Side-chain swaps in an antibody Fv against a PX domain-containing protein

The target is a chordate PX domain-containing protein: MLSHSVLDANVVDVEKRRNPSKHYVYIIKVTWSDSTCQTIYRRYSKFFDLQMQLLDKFPIEGGQKDPKQRIIPFLPGKILFRRSHIRDVAVKRLRPIDDYCRALVKLPPHISQCDEVFQFFEARPEDLNPPKE

The starting Fv, with VH and VL each numbered sequentially: VH: QVQLVQSGAEVKKPGASVKVSCKGSGYAFSNFDMHWVRQAPGQRLEWIGEISPKSGKTKYNQKFKGRVTLTVDISASTAYMELSSLRSEDTAVYYCARPLFGMTEPTTIGIWGQGTLVTVSS VL: DVVMTQSPLSLPVTPGEPASISCRSSQSVMDFDDINFLNWYLQKPGQSPQLLIYGASKRDSGVPDRFSGSGSGTDFTLKISRVEAEDVGVYYCMQTLEIPYTFGQGTKVEIK

Modelled complex:
Amino acid sequence: MLSHSVLDANVVDVEKRRNPSKHYVYIIKVTWSDSTCQTIYRRYSKFFDLQMQLLDKFPIEGGQKDPKQRIIPFLPGKILFRRSHIRDVAVKRLRPIDDYCRALVKLPPHISQCDEVFQFFEARPEDLNPPKE
Amino acid sequence: QVQLVQSGAEVKKPGASVKVSCKGSGYAFSNFDMHWVRQAPGQRLEWIGEISPKSGKTKYNQKFKGRVTLTVDISASTAYMELSSLRSEDTAVYYCARPLFGMTEPTTIGIWGQGTLVTVSS
Amino acid sequence: DVVMTQSPLSLPVTPGEPASISCRSSQSVMDFDDINFLNWYLQKPGQSPQLLIYGASKRDSGVPDRFSGSGSGTDFTLKISRVEAEDVGVYYCMQTLEIPYTFGQGTKVEIK
Repeated sequence: MLSHSVLDANVVDVEKRRNPSKHYVYIIKVTWSDSTCQTIYRRYSKFFDLQMQLLDKFPIEGGQKDPKQRIIPFLPGKILFRRSHIRDVAVKRLRPIDDYCRALVKLPPHISQCDEVFQFFEARPEDLNPPKE
Repeated sequence: QVQLVQSGAEVKKPGASVKVSCKGSGYAFSNFDMHWVRQAPGQRLEWIGEISPKSGKTKYNQKFKGRVTLTVDISASTAYMELSSLRSEDTAVYYCARPLFGMTEPTTIGIWGQGTLVTVSS
Repeated sequence: DVVMTQSPLSLPVTPGEPASISCRSSQSVMDFDDINFLNWYLQKPGQSPQLLIYGASKRDSGVPDRFSGSGSGTDFTLKISRVEAEDVGVYYCMQTLEIPYTFGQGTKVEIK
């Protein structure tokens, strides 16, 4: 093991992108177990995909049988922000998505260190060379 | 295991009302919306509406214009659909259905009851 | 209302052969986060619908990998790479972006 676990993840801002079309990405500062820090960029739909994977993989911890057993944090914004203006929704989600990331990495290791979480926070080539604007 | 078990078939005359029940088990009933969908013979599926159990908030297909009422009894883990002023074209199988995931996640209807045949004939 | 149009409406297939079903919506079913609110269902004879695909491309748990979904916005496709005898029934697409949620007409898949 190369110490590839996430120690901390903070969403520090949201940024508009134009390619291939207008959308927003969240700027995430990721601290790894080997003390390296990386900046990654993820749009809301990637958070959505991650959450669906986690609830499918961990139904008990997702509270699907008993809400008292839920420890996986709620992903904000989908139901509450439907049909809202895009920019307003992206900005309003900033703090809740930051809270989500911080709670997620604090979960027990069988969740916080699962392949899906690792892959979500792993830097991609485009994170190293983000497009202008 | 998650189950949605519906009440039995009904035969009604035009102008009457029908109330179909849907009992959910094996899951946190109050954390999942309940949807109602019908299928007339040889027709496509038609969404009737949804109810959020904790808030009691409903959303209806306007085609039913005040003829449908959705309710829940959380203590019995049971949802109800009442359709009034029945017509022969209301003859259909009525399904309750639950989203795959809970209220704060996407609406992805994934778990269906067995269906309740409602026949409206004079 | 968002109109969902499936093609073909009837699809006789030989077991082991691929099958493809198209679903088109009268307006985009993709939200501002580029999430496609498009599901696929199979209704086997005498049964309730069962979910196959959600979010245009994500297989529900337990659905064989021979089923795949693709498409975005207004144009979606369900593919069965190798049709099995148990795959017969009526396939429906459904949008859940705009109320009322609406289904396609159905595509009846049967063994020829």

All structures and outcomes here are computed predictions, and none has been measured.

Design 1. The starting Fv is the first template, and it receives VH F32L + VL D33R + VL E98Y + VL I99R. VH Phe32 rests on target Gln64, VL Asp33 touches target Tyr44 and forms a salt bridge with Arg93, and the other two make no steady contact. Predicted binding is impaired. No reliable pose emerges, so the cause is uncertain, though VL Arg33 might repel target Arg93.

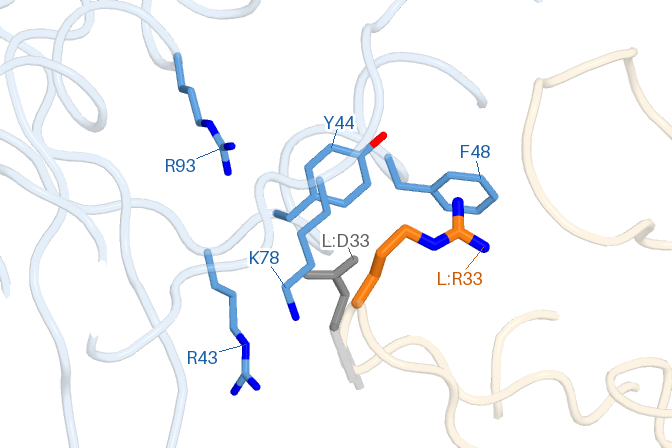
VL D33R near target Tyr44 and Arg93, with the old side chain gray, the new one orange and target residues blue. In every panel, a dashed line is a polar contact in that particular model; the text follows the consensus of the predictions, so the two can differ.

Design 2. VH F32M + VL D34T + VL F37E + VL E98W alters residues touching target Gln64, Arg43 and Lys78, respectively, and one with no steady partner. Binding is expected to fall below the template's. The complex cannot be modelled with confidence, and no single swap can be blamed.

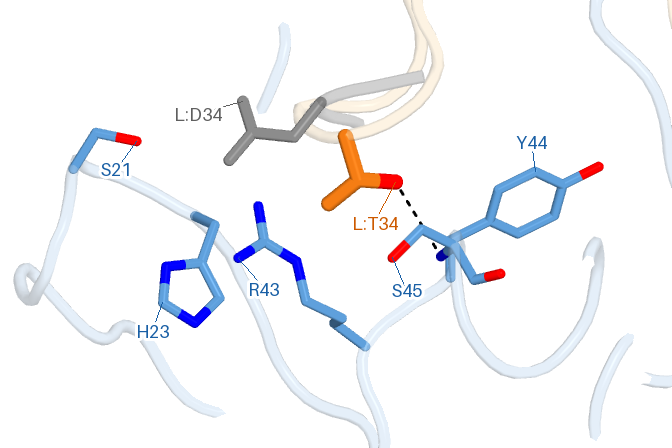
VL D34T near target Arg43, Tyr44 and Ser45.

Design 3. VH P106F replaces a CDR-H3 proline lying against target Phe48 and Lys78. The swap is predicted to benefit binding and enters the template. The pose shifts, with VH Phe106 on target Phe48, VH Met103 reaching target Phe74, and VH Glu105 touching target Gly77 and hydrogen-bonding to the Lys78 backbone. Aromatic packing may help, as may freeing the loop from proline's constraint.

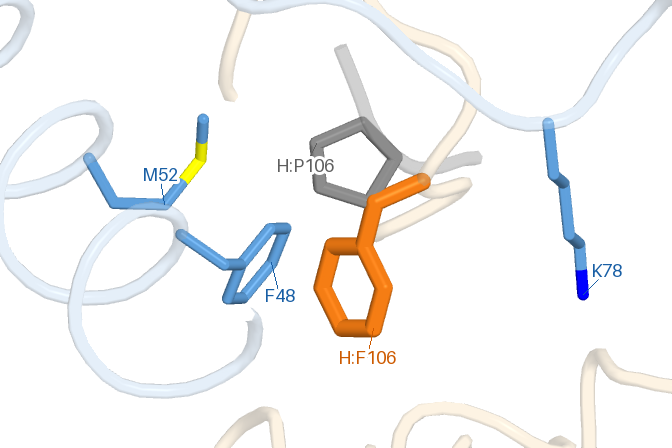
VH P106F with target Phe48, Met52 and Lys78.

Design 4. VH E105D shortens the acid that meets target Gly77 and the Lys78 backbone. Binding is expected to match the template's, and the swap is not kept. Aspartate retains both contacts and adds target Ile79, suggesting that either length can reach this loop.

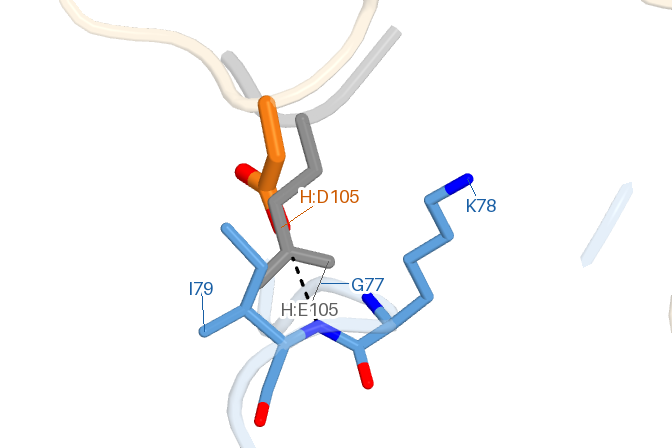
VH E105D beside target Gly77, Lys78 and Ile79.

Design 5. VH F32E puts an acid in place of the CDR-H1 ring on target Gln64. The modelled interface is plausibly less stable. Glutamate finds no steady partner and the pose moves: VH Ala28 loses its backbone hydrogen bond to target Gln64, and VH Phe101 leaves target Met52 and Leu55 for Gln64. Although VH Met103 gains target Met52, the ring seems to have supported a better arrangement.

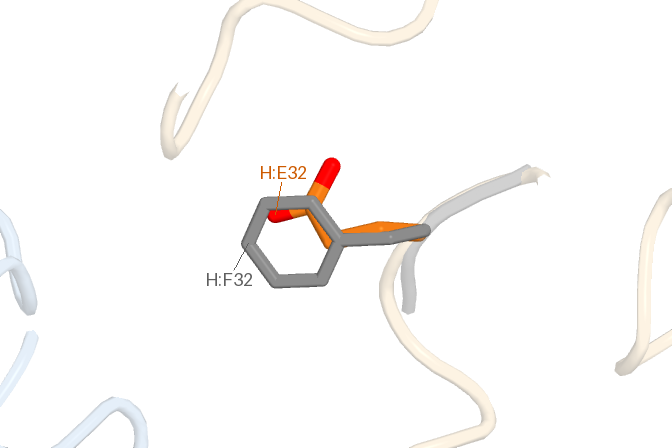
VH F32E, with the old binder laid onto the new pose and no target residue close enough to draw.

Design 6. VH E105W brings a large ring to the position contacting target Gly77 and Lys78. The swap spares predicted affinity, and the template stands. Tryptophan gives up the backbone hydrogen bond, forms one to target Tyr44, and lies against Tyr44, Phe48, Gly77 and Lys78. The gains and the loss may cancel.

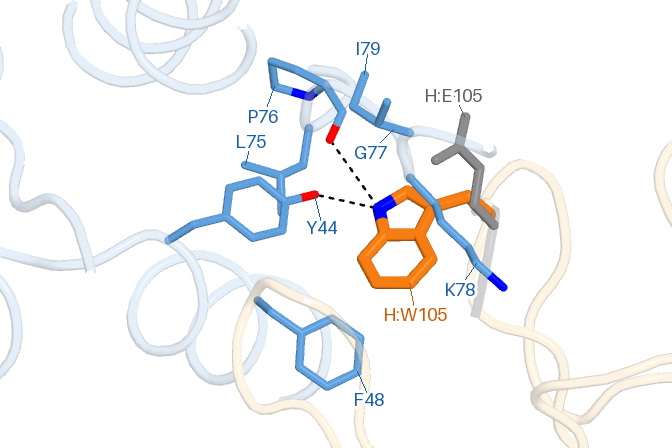
VH E105W among target Tyr44, Phe48, Gly77 and Lys78.

Design 7. VL D31E lengthens a CDR-L1 acid that only grazes target Lys78. Computed binding is impaired. The glutamate holds no steady contact, VL Asp33 loses target Tyr44 and Arg93, and VH Glu105 loses its bond to target Lys78. The extra length probably unsettles these neighbours, outweighing new contacts from VH Met103 to target Pro67 and Arg70.

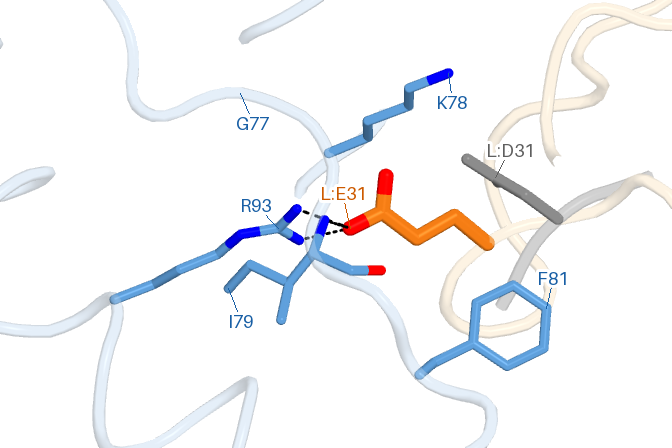
VL D31E near target Lys78, Ile79 and Arg93.

Design 8. VL F32K replaces a ring nestled against target Lys78, Ile86 and Val89. Binding is expected to stay level, so the template is unchanged. Lysine trades that packing for a hydrogen bond to the backbone of target Ser84, which may compensate.

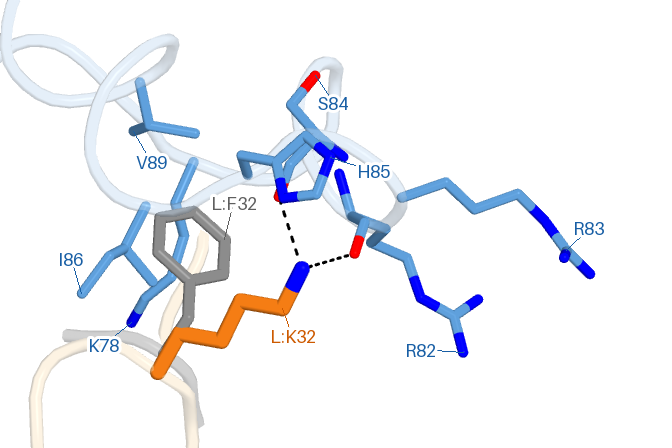
VL F32K with target Ser84, Ile86 and Val89.

Design 9. VL D33L removes the charge from the residue that touches target Tyr44 and pairs with Arg93. The swap is predicted to be detrimental to binding. Leucine still contacts both but cannot form the salt bridge, which points to charge as the useful feature.

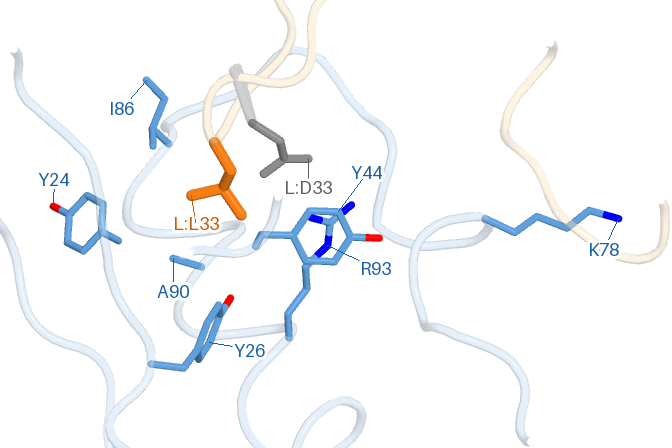
VL D33L beside target Tyr44 and Arg93.

Design 10. The swaps are VH Y27F + VH F32L + VH F106W + VL D34Y. In order, the old residues brush target Gln64 and Lys65, rest on Gln64, lean on Phe48 and pair with Arg43. The variant is expected to bind more weakly than the template. VH Phe27 changes little, while VH Trp106 spreads over target Tyr44, Phe48, Met52, Leu75 and Gly77. However, VH Leu32 loses contact, and VL Tyr34 exchanges the salt bridge for a hydrogen bond to target Ser21. Either loss could contribute.

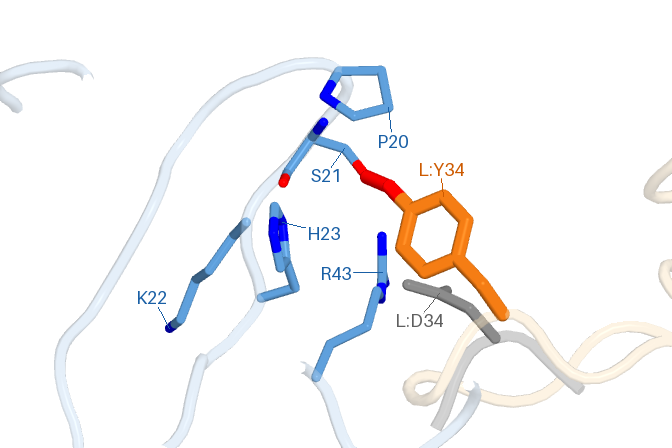
VL D34Y near target Ser21 and Arg43.

Design 11. VH E105P removes the carboxylate beside target Gly77 that bonds to the Lys78 backbone. The predicted interface is about as stable as before, and glutamate stays in the template. Proline keeps only the Gly77 contact, while the VL Asp33 backbone gains a hydrogen bond to target Arg43, perhaps offsetting the loss.

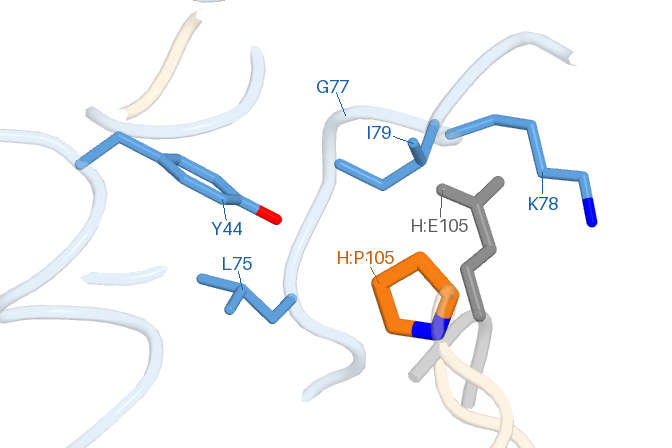
VH E105P beside target Gly77 and Lys78.

Design 12. Next comes VH N31P + VH L100S + VL D33Y + VL S61R. The old residues respectively touch target Pro67, graze Gln64, engage Tyr44 and Arg93, and graze Asp56. The combination compromises predicted affinity. VH Pro31 keeps its contact, VH Ser100 has none, VL Tyr33 hydrogen-bonds to target Arg93 amid wider packing, and VL Arg61 pairs with target Asp56. These gains may not repay the loss of the Arg93 salt bridge and of backbone bonds from VH Ala28 to target Gln64 and Lys65.

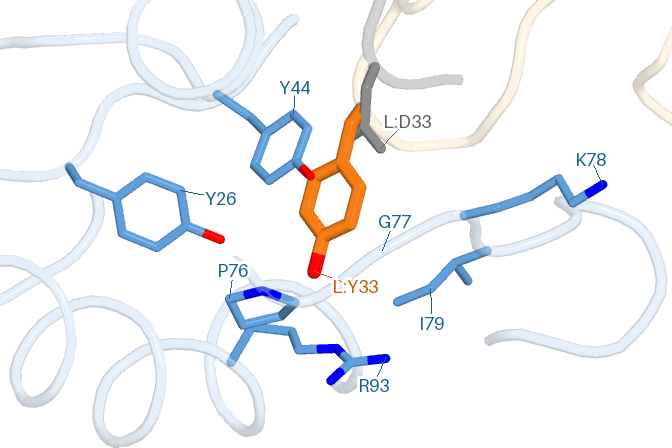
VL D33Y among target Tyr44, Gly77, Ile79 and Arg93.

Design 13. This design carries VH A28Y + VH M103G + VL D34G + VL D60V. VH Ala28 touches target Pro67 and bonds to the Gln64 and Lys65 backbone, VH Met103 rests on target Phe74, VL Asp34 pairs with target Arg43, and VL Asp60 has no steady partner. Predicted binding is improved, and all four swaps join the template. VH Tyr28 lies on target Asp66 and Pro67, while the glycines and valine make little or no contact. New hydrogen bonds link the VL Asp33 backbone to target Arg43 and VL Ser61 to target Asp56. Ring packing and loop adjustment may both help, but their shares cannot be separated.

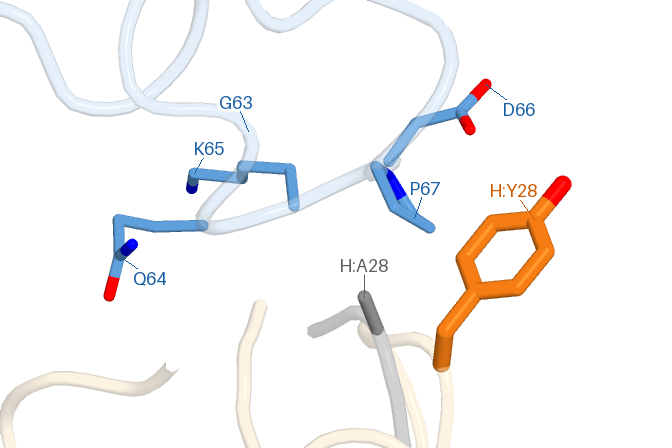
VH A28Y along target Gln64, Lys65, Asp66 and Pro67.

Design 14. VL G34L adds a side chain where glycine skims target Arg43 and Ser45. Binding is expected to decrease relative to the new template. Leucine presses against target Arg43, which loses its hydrogen bond to the VL Asp33 backbone. Bulk here probably obstructs that close approach, and a new backbone bond from VH Tyr28 to target Lys65 does not appear to compensate.

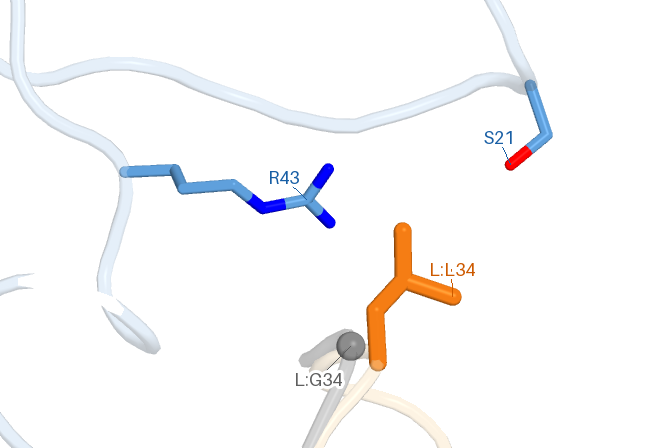
VL G34L with target Ser21 and Arg43.

Design 15. VL V60K places a positive charge where valine lightly touches target Asp56. The swap is computed to be neutral for binding and is set aside. Lysine forms no salt bridge, and VL Ser61 loses a hydrogen bond to target Asp56 at no evident cost, suggesting a tolerant edge of the interface.

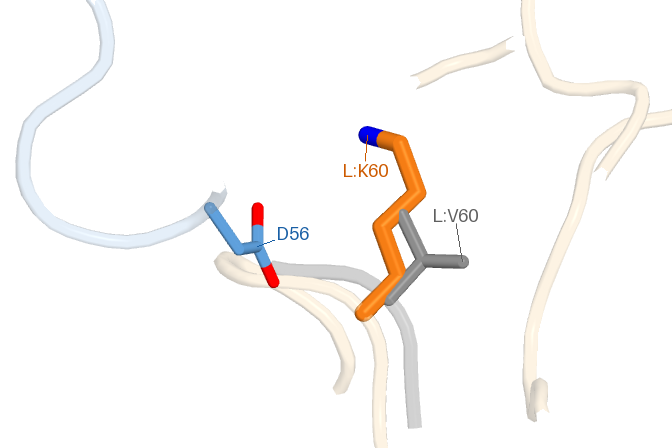
VL V60K near target Asp56.

Design 16. The swaps are VH E105R + VH F106Y + VL F32I + VL F37Y. In order, the old residues contact target Gly77 and Lys78, rest on Phe48, engage Arg43 and Ile86, and brush Lys78. Binding is predicted to be weaker than the template's. VH Tyr106 keeps target Phe48, but both VL contacts fade, and VH Arg105 loses the Lys78 backbone bond and sits near target Arg93. Charge repulsion is a plausible cause, though it is not tested alone.

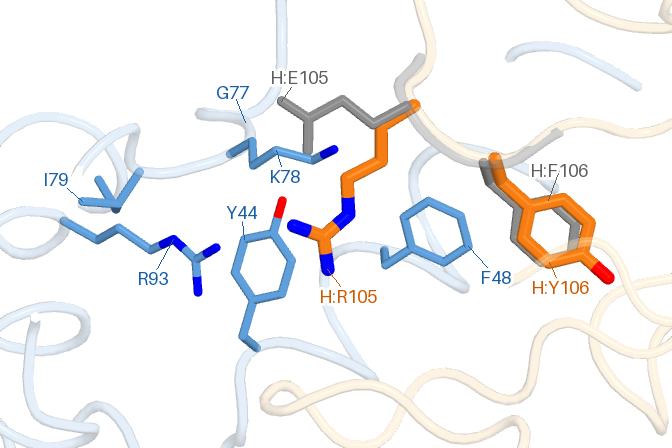
VH E105R + VH F106Y with target Phe48, Lys78 and Arg93.

Design 17. VH T108I replaces a CDR-H3 threonine that has no lasting target contact. The modelled interface is plausibly more stable, and the swap is kept. Isoleucine reaches target Met52, VH Phe106 adds target Tyr44, and VH Glu105 gains packing and a backbone hydrogen bond with target Ile79. A nonpolar branch suits methionine and may help seat the whole loop.

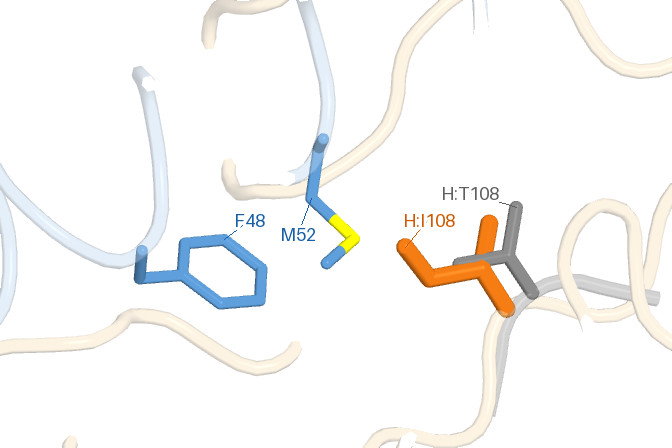
VH T108I beside target Phe48 and Met52.

Design 17 is the best overall and is predicted to bind far better than the start. It carries VH A28Y + VH M103G + VH P106F + VH T108I + VL D34G + VL D60V: VH: QVQLVQSGAEVKKPGASVKVSCKGSGYYFSNFDMHWVRQAPGQRLEWIGEISPKSGKTKYNQKFKGRVTLTVDISASTAYMELSSLRSEDTAVYYCARPLFGGTEFTIIGIWGQGTLVTVSS VL: DVVMTQSPLSLPVTPGEPASISCRSSQSVMDFDGINFLNWYLQKPGQSPQLLIYGASKRVSGVPDRFSGSGSGTDFTLKISRVEAEDVGVYYCMQTLEIPYTFGQGTKVEIK

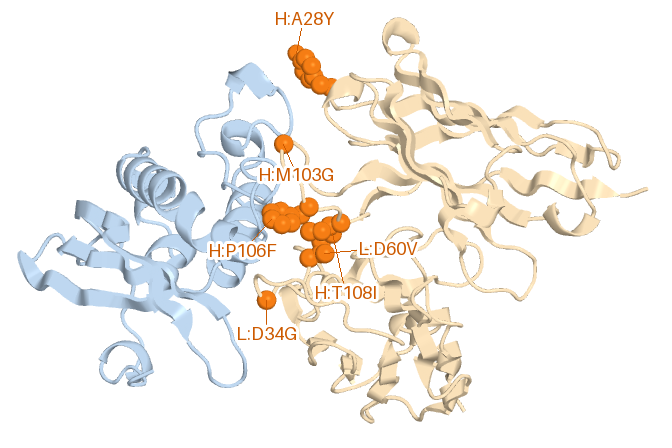
The final complex, with the target pale blue, the binder pale orange and side chains that differ from the start as orange spheres.

The predictions favor nonpolar cover for the target's helical surface at Tyr44, Phe48, Met52 and Leu55. Single swaps support phenylalanine at VH 106 and isoleucine at VH 108, while VH Phe101, VL Ile35 and VL Tyr54 complete the patch. Nearby, they favor aspartate at VL 33 opposite target Arg93, with the short VL Asp31 and compact VL Gly34 around it. The final model also pairs VL Lys58 with target Asp49, bonds VL Ser61 to target Asp56 and lays VH Tyr28 over target Pro67. VH Phe32 is best retained, since every design that replaces it fares worse.

VH 105 tolerates aspartate, tryptophan or proline, and VL 32 and VL 60 tolerate lysine, all without predicted gain. The predictions disfavor removing the charge at VL 33, lengthening VL 31, adding bulk at VL 34 and, less certainly, bringing a positive charge near target Arg93.